Substitutions in a helical minibinder against a cyclophilin-like domain

The target was a cyclophilin-like domain-containing protein from the FCB group of bacteria, possibly one domain of a larger chain. The site was a tyrosine-rich surface formed mostly by strands, with some loop residues.

Target sequence: MKRFIGILALFFLMGCSSASAPTTEKMETNEIANSNIKVSVGEVSFVAIIENSETGKAFLSKLPLTLDMNELHGNEKYHYGVELPTNAKYFDKVLAGNLMLYGNDCLVLFYGDAGGYSYTPIGKLKDTTGLSKALGSGNVKITFSK

Starting binder, 65 residues: SLEEEILKDIKIFYKEVKRYADKLYNQTGGENLEKIAKETKKFAKKKYAELEKKIEEKIKEAAQQ

Backbone model:
């Protein structure tokens, strides 16, 4: 059964040899860390602070996004199809206003507190006043823009 | 293509149901598997109805070509 050797060779890709490090990491100014974006729901908007991370940078590069967000559990809106780099962590609790990636392709905006699960952080809203009212109880269209 | 769009919607449906069940399991520590299954089935039924409607709309739109 020689075909299994090919698969192992892929994993044995000698990670060392492909560690052509990003020596091209320019001293790019990430003054966008001020990385504030607008989150718009109908006539109401909120400001989100985006993480200075590989995930946050990738998210910023996809903006503007207008997404049909689905309701879950009365405390989150989500959208599958937003593919981003992952660095998942287990959170005992997430708070209203947290913007998270579930898996590698599900954007989640929390508008109520939730319990333990693993997410990659993307950012958080600065001020969640009025968020639940603006989002409503069902599916909702949300625009993320610089 | 229409077929690719429908397959994506179906795949998302399964992802949605799986995530719902996983969250319930994690929140309860796996206590009361019967209740977890019952609530997951109720959620899946609701999401399946949404999936059917979305697919029907896409088929109708394609038929106007």
């Amino acid at each position: 059964m020689k075909r299994f050797i090919g698969i192992l060779a892929l994993f044995f890709l000698m990670g060392c040899s492909s560690a052509s490090a990003p020596t091209t990491e320019k001293m790019e100014t990430n003054e966008i860390a001020n990385s504030n974006i607008k989150v718009s729901v109908g006539e109401v908007s909120f400001v989100a602070i985006i993480e200075n991370s590989e995930t946050g940078k990738a998210f910023l590069s996809k903006l503007p996004l207008t997404l049909d967000m689905n309701e879950l559990h009365g405390n989150e809106k989500y959208h599958y199809g937003v593919e981003l780099p992952t660095n998942a962590k287990y959170f005992d609790k997430v708070l209203a206003g947290n913007l998270m990636l579930y898996g590698n392709d599900c954007l989640v905006l929390f508008y109520g507190d939730a319990g333990g699960y693993s997410y990659t952080p993307i950012g958080k809203l600065k001020d969640t006043t009025g968020l639940s009212k603006a989002l409503g109880s069902g599916n909702v269209k949300i625009t993320f823009s610089k | 293509s229409l077929e690719e769009e429908i397959l994506k919607d179906i795949k998302i449906f399964y992802k949605e149901v799986k995530r719902y069940a996983d969250k319930l399991y994690n929140q309860t520590g796996g206590e009361n598997l019967e209740k977890i299954a019952k609530e997951t089935k109720k959620f899946a039924k609701k999401k399946y109805a949404e999936l059917e409607k979305k697919i029907e709309e896409k088929i109708k739109e394609a038929a106007q070509q």

Nothing here was measured in an assay, as both the structures and the verdicts on binding were computed predictions.

The binder's first helix made most of the starting contacts. Its I12, K15 and E16 lay against target Y80, with K15 also salt-bridged to target D105 and E16 hydrogen-bonded to target Y78. Binder R19 and K23 paired with target E76, binder Y20 covered target L72 and H73, and binder D22, K23 and N26 met target Y117. From the second helix, F43 reached target L72 and K47 hydrogen-bonded to target Y78. Each candidate was made from, and compared with, the best binder so far, the incumbent.

The way I saw it, R19Y with K23Y was a predicted loss for binding. Both original side chains had formed salt bridges with target E76, and R19 had also rested on target Y102 and hydrogen-bonded to target Y119. The candidate could not be placed reliably, but removing both positive charges beside an acidic residue was a plausible cause.

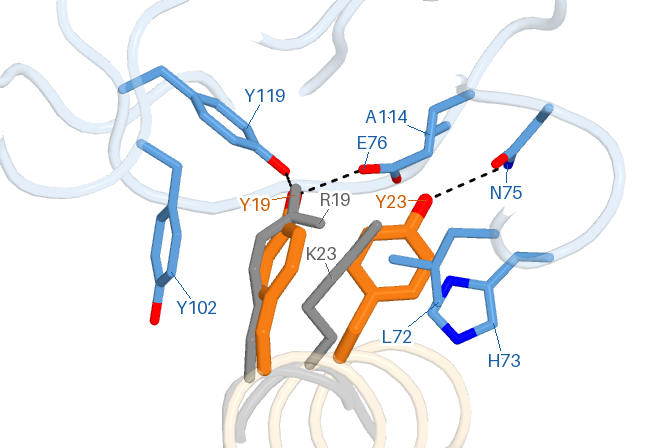
R19Y and K23Y near target E76, Y102 and Y119, with old side chains gray, new ones orange and target residues blue. Only one of the repeated predictions is pictured each time, with dashes for its possible hydrogen bonds; the text goes by what most predictions agree on, which may be fewer bonds.

The F43I candidate's affinity was estimated to be lower than the incumbent's. Phenylalanine had reached from the second helix to target L72. The isoleucine version had no dependable pose, so I could only infer that a shorter, branched side chain bridged that gap less well.

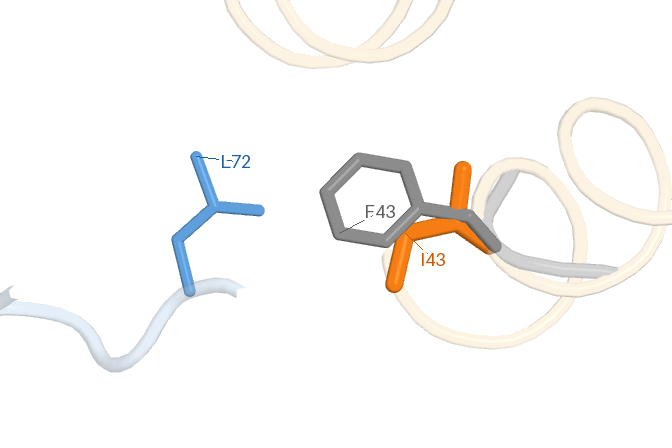
F43I beside target L72, with the candidate laid onto the earlier design's pose.

For D22M, the computed binding result was parity with the incumbent. Aspartate had leaned on target Y117, whereas methionine only grazed that ring and target Y102. The negative charge seemed dispensable here, but methionine offered no advantage and was not kept.

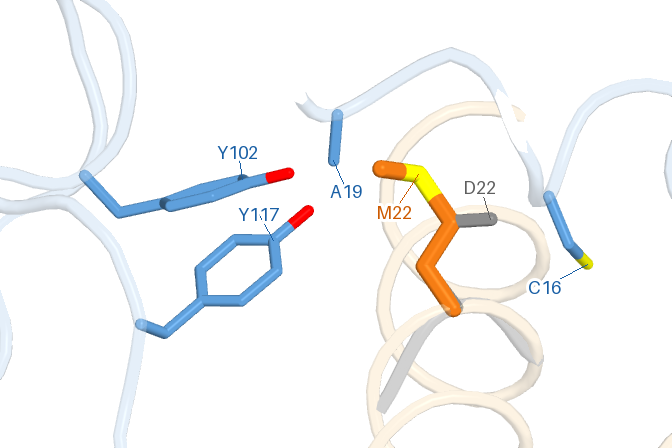
D22M near target Y102 and Y117, with the old binder laid onto the new pose.

I read R19K with K23Y as a loss for predicted binding, and its pose was uncertain. Lysine preserved the charge that had faced target E76, though not arginine's flat, hydrogen-bonding guanidinium group. That charge was not enough alongside tyrosine at 23, but either substitution could have been responsible.

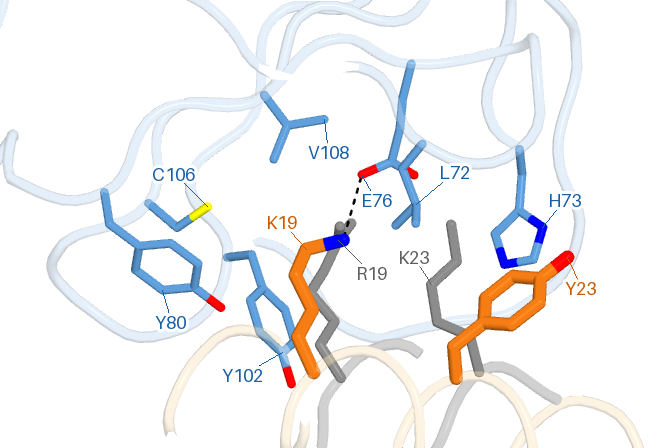
R19K and K23Y with target L72, H73, E76 and Y102.

With K60E, affinity was estimated to be close to the incumbent's. Neither residue at this second-helix position made a lasting target contact, which probably explained why a charge reversal was tolerated. The pose moved and binder D22 came off target Y117. The starting design remained the incumbent.

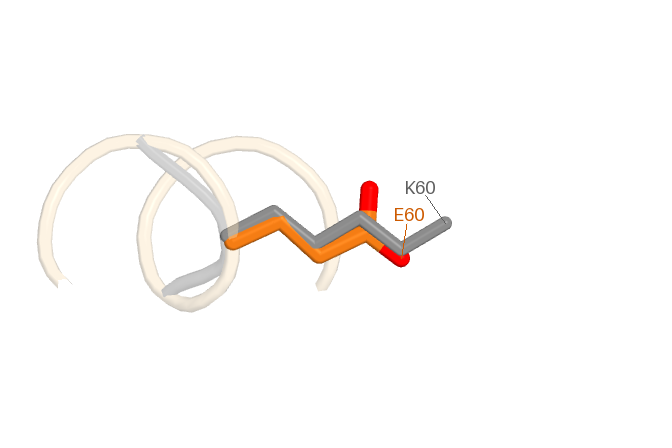
K60E, with the old binder laid onto the new pose and no target residue near enough to draw.

For Y20F with N26I, the modelled result was a gain in binding. Phenylalanine kept the ring contacts with target L72 and H73 and added a backbone hydrogen bond to H73, while isoleucine took over asparagine's place against target Y117. The binder shifted, bringing its L24 onto target H73. Less polar side chains may have suited these ring faces, though the pair did not show which mattered more. Both entered the new incumbent.

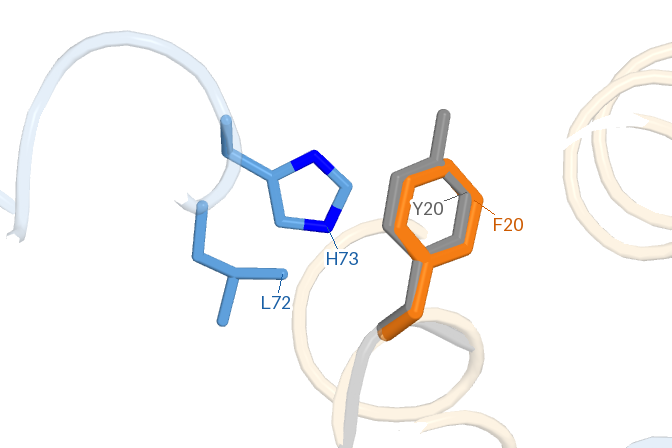
Y20F beside target L72 and H73, with the old binder laid onto the new pose.

As I saw it, K15V with D22F was a large predicted loss for binding. K15 had lain along target Y80 and paired with target D105, and in this incumbent D22 both touched and hydrogen-bonded to target Y117. No trustworthy pose emerged. Neither new side chain could supply those polar interactions, and phenylalanine may also have been too bulky.

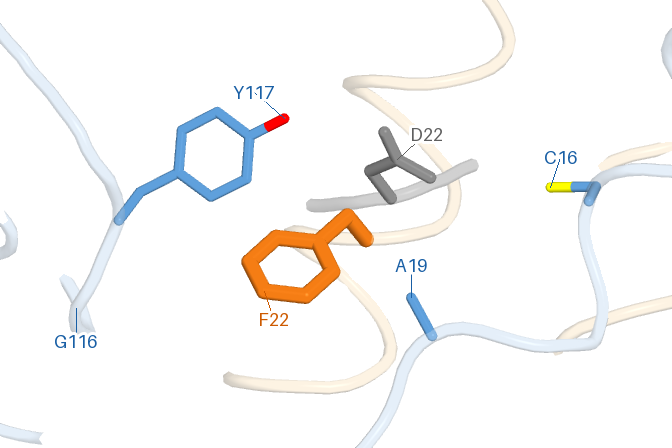
D22F near target G116 and Y117.

The candidate with I12Y and E16H had an estimated affinity far below the incumbent's. Both positions still met target Y80, and histidine kept the packing and hydrogen bond with target Y78, so the local contacts explained little. The binder did move, gaining a backbone hydrogen bond between its K15 and target Y80, while target L72 gained binder K23 and lost binder F43. The larger rings may have forced a poorer overall fit.

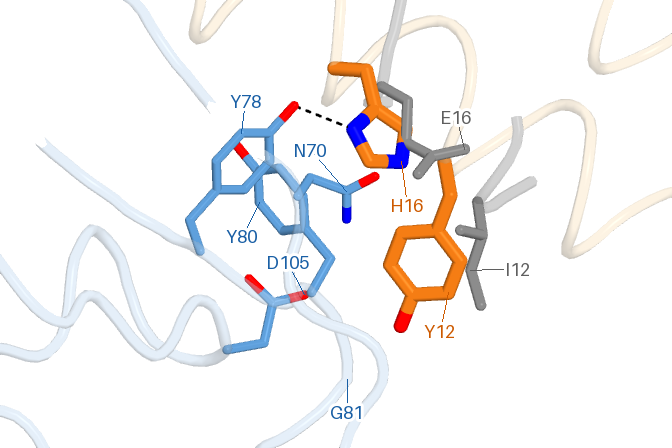
I12Y and E16H with target N70, Y78, Y80 and D105.

For I10K with E16V, computed binding showed a loss relative to the incumbent. Position 10 had no persistent target contact either way. Valine still sat against target Y78 and Y80 but could not reproduce glutamate's hydrogen bond to Y78. In the altered pose, binder K23 gained a hydrogen bond to target N75 and packing against target E76. I suspected the missing bond at 16, though I10K could have disturbed the binder itself.

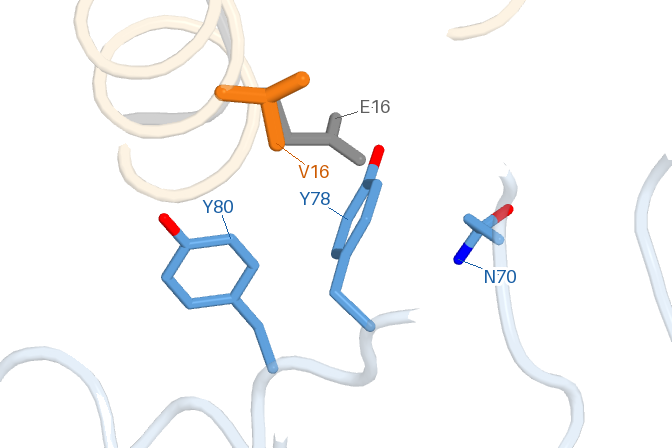
E16V with target N70, Y78 and Y80.

To my eye, Y14F with F43I was a loss for modelled binding. Position 14 stayed off the interface, while isoleucine gave up phenylalanine's contact with target L72. The pose shifted, and binder D22 no longer rested on target Y117. Since F43I had also hurt alone, it was the likelier cause.

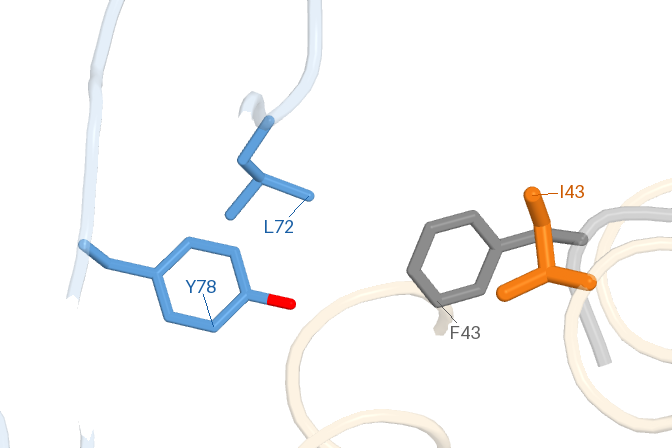
F43I with target L72 and Y78.

With Y14V and F20R, affinity was estimated to be much lower than the incumbent's. Position 14 again made no stable contact. Arginine hydrogen-bonded to target H73 but lost the ring's packing against target L72 and H73. Binder R19 and L24 came away from target L72 and H73 respectively, and binder D22 lost its hydrogen bond to target Y117, although binder K47 gained one to target Y78. This suggested that the patch preferred an aromatic ring, without clearing Y14V.

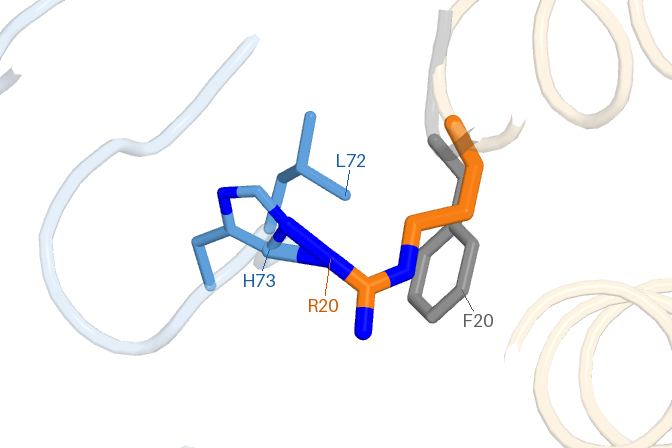
F20R beside target L72 and H73.

For F13E with K15L, the predicted result was a large loss of binding. The pose changed, and leucine kept the contact with target Y80 but not the salt bridge to target D105. Position 13 had no consistent target contact, yet trading a hydrophobic ring for a charge could have unsettled the binder's own packing. Either substitution might have done the damage.

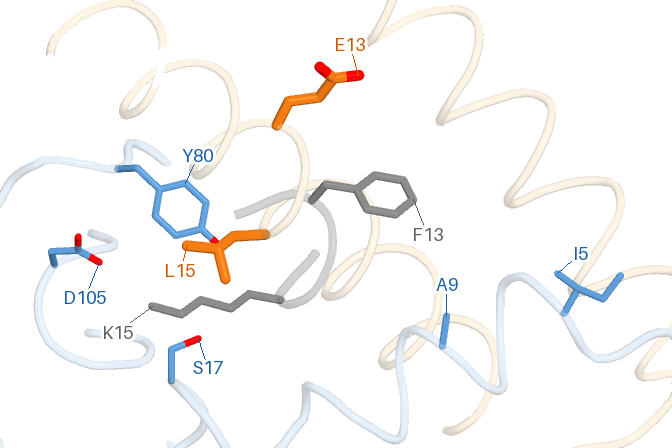
K15L and F13E, with target residues including Y80 and D105.

The way I saw it, Y14F with Q27M was a predicted gain for binding. Glutamine had only brushed target H73, whereas methionine settled against it, as a flexible, sulfur-containing side chain often does with a ring. Position 14 remained out of contact, making Q27M the more plausible contributor, although it was never isolated. Both substitutions were carried forward.

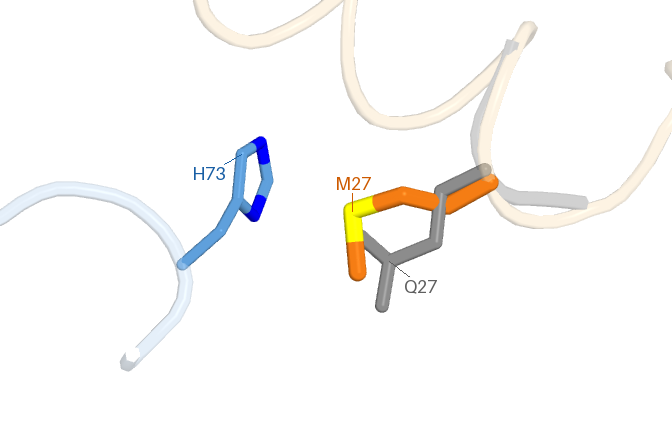
Q27M beside target H73.

The affinity of the F20Y and I26E candidate was estimated to be lower than the new incumbent's. Tyrosine reproduced phenylalanine's contacts with target L72 and H73. Glutamate, however, left target Y117 for target G115, while binder K23 picked up contact with Y117. Losing isoleucine's nonpolar surface against that ring looked like the better explanation.

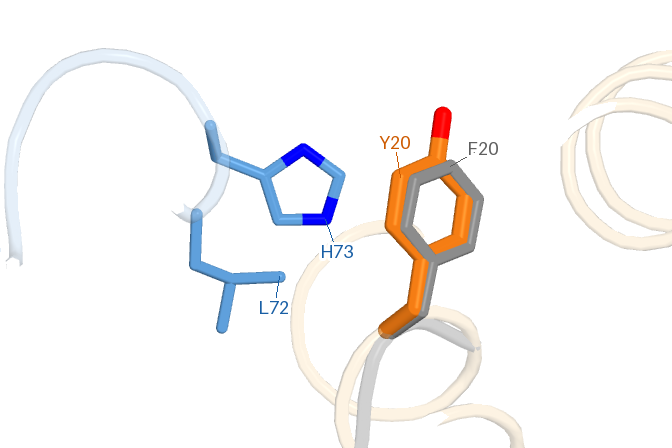
F20Y beside target L72 and H73, with the old binder laid onto the new pose.

For K23L, computed binding showed a gain over the incumbent. The salt bridge to target E76 disappeared, and leucine instead nestled against target H73 and Y117. Exposed salt bridges often contribute little because water competes for both charges, and binder R19 still paired with E76. Nonpolar packing appeared to be the better use of this position, and the candidate became the incumbent.

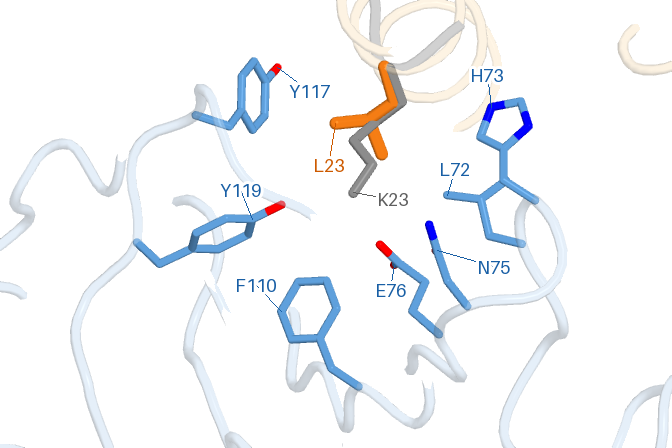
K23L with target H73, E76, Y117 and Y119.

I took I12M to be a loss for predicted binding. Both side chains lay against target Y80, so the contacts did not account for the difference. Perhaps the more rigid isoleucine gave up less freedom on meeting the ring.

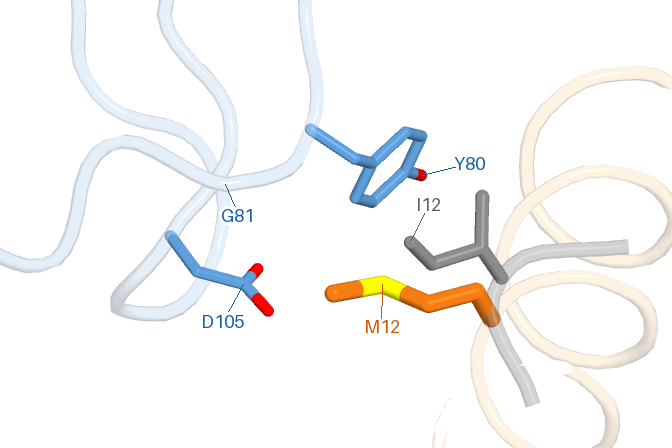
I12M with target Y80, G81 and D105.

With F20Y alone, affinity was estimated to be about level with the incumbent's. Packing against target L72 and H73 and the backbone hydrogen bond to H73 all persisted. The hydroxyl seemed to matter little, which pointed to position 26 in the earlier pairs involving 20 and 26, although their backgrounds differed. Phenylalanine stayed.

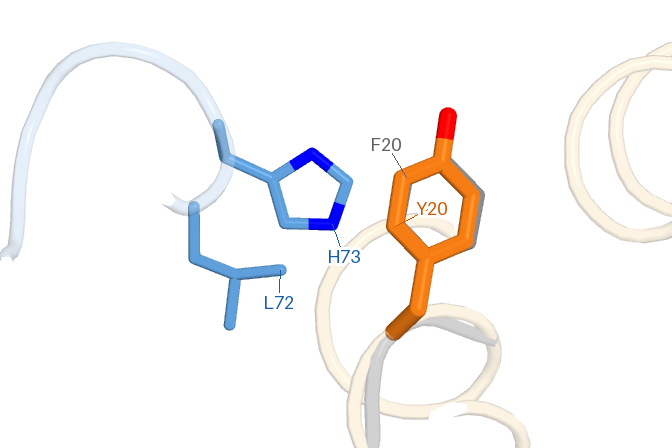
F20Y with target L72 and H73, the old binder being overlaid on the new pose.

For E16D with D22S, the modelled result was a large loss of binding. Aspartate retained glutamate's contacts with target Y78 and Y80, hydrogen bond included, while serine lost the hydrogen bond to target Y117 and scarcely reached it. The binder moved, and its I26 lost contact with target G116. The shorter acid at 16 may have pulled the helix out of position, but its effect could not be separated from serine's.

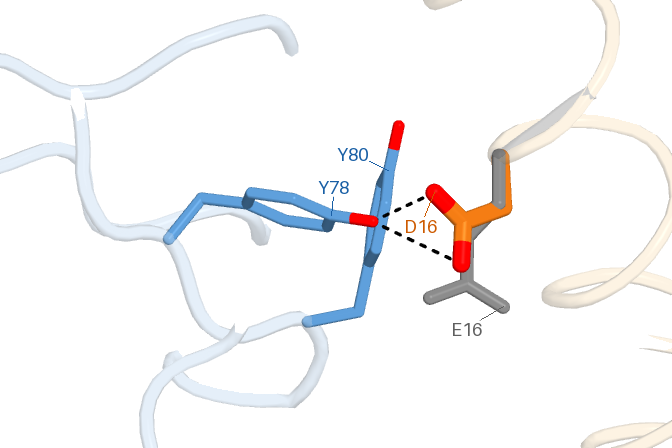
E16D beside target Y78 and Y80, with the old binder laid onto the new pose.

As I read it, L23Q was a predicted loss for binding. Leucine's packing against target H73 and Y117 gave way to glancing contacts with those residues and target L72 and Y119. Like the comparison with lysine, this suggested that the spot suited a nonpolar side chain.

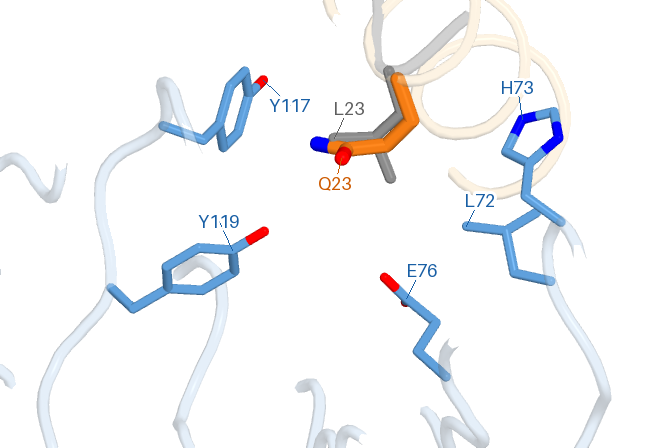
L23Q with target L72, H73, E76, Y117 and Y119.

The best design overall was the K23L candidate, which carried Y14F, Y20F, K23L, N26I and Q27M. It was predicted to bind far better than the starting design, with a confidently modelled interface.

Final binder: SLEEEILKDIKIFFKEVKRFADLLYIMTGGENLEKIAKETKKFAKKKYAELEKKIEEKIKEAAQQ

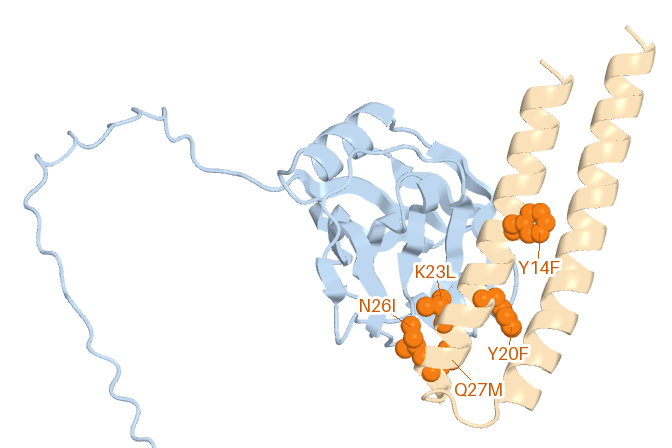
The whole final complex, with the target pale blue, the binder pale orange and side chains that differ from the start as orange spheres.

The predictions favored a helix that laid nonpolar side chains across target L72, H73 and Y117. On the binder, that meant phenylalanine or tyrosine at 20, leucine at 23, isoleucine at 26 and methionine at 27, accompanied by L24 and by F43 from the second helix. Among the improvements, only leucine at 23 was demonstrated on its own. Elsewhere they favored keeping the starting chemistry: binder I12 against target Y80, K15 paired with target D105, E16 hydrogen-bonded to target Y78 and R19 paired with target E76. Binder D22 met target Y117, though methionine was tolerated there in the starting design.

The clearest things to avoid, by these predictions, were isoleucine at binder position 43, methionine at 12, and lysine or glutamine at 23. Paired substitutions also argued, less directly, against arginine at 20, glutamate at 26, phenylalanine or serine at 22, and replacing the binder's K15, E16 or R19, even with a residue of the same charge at 16 or 19.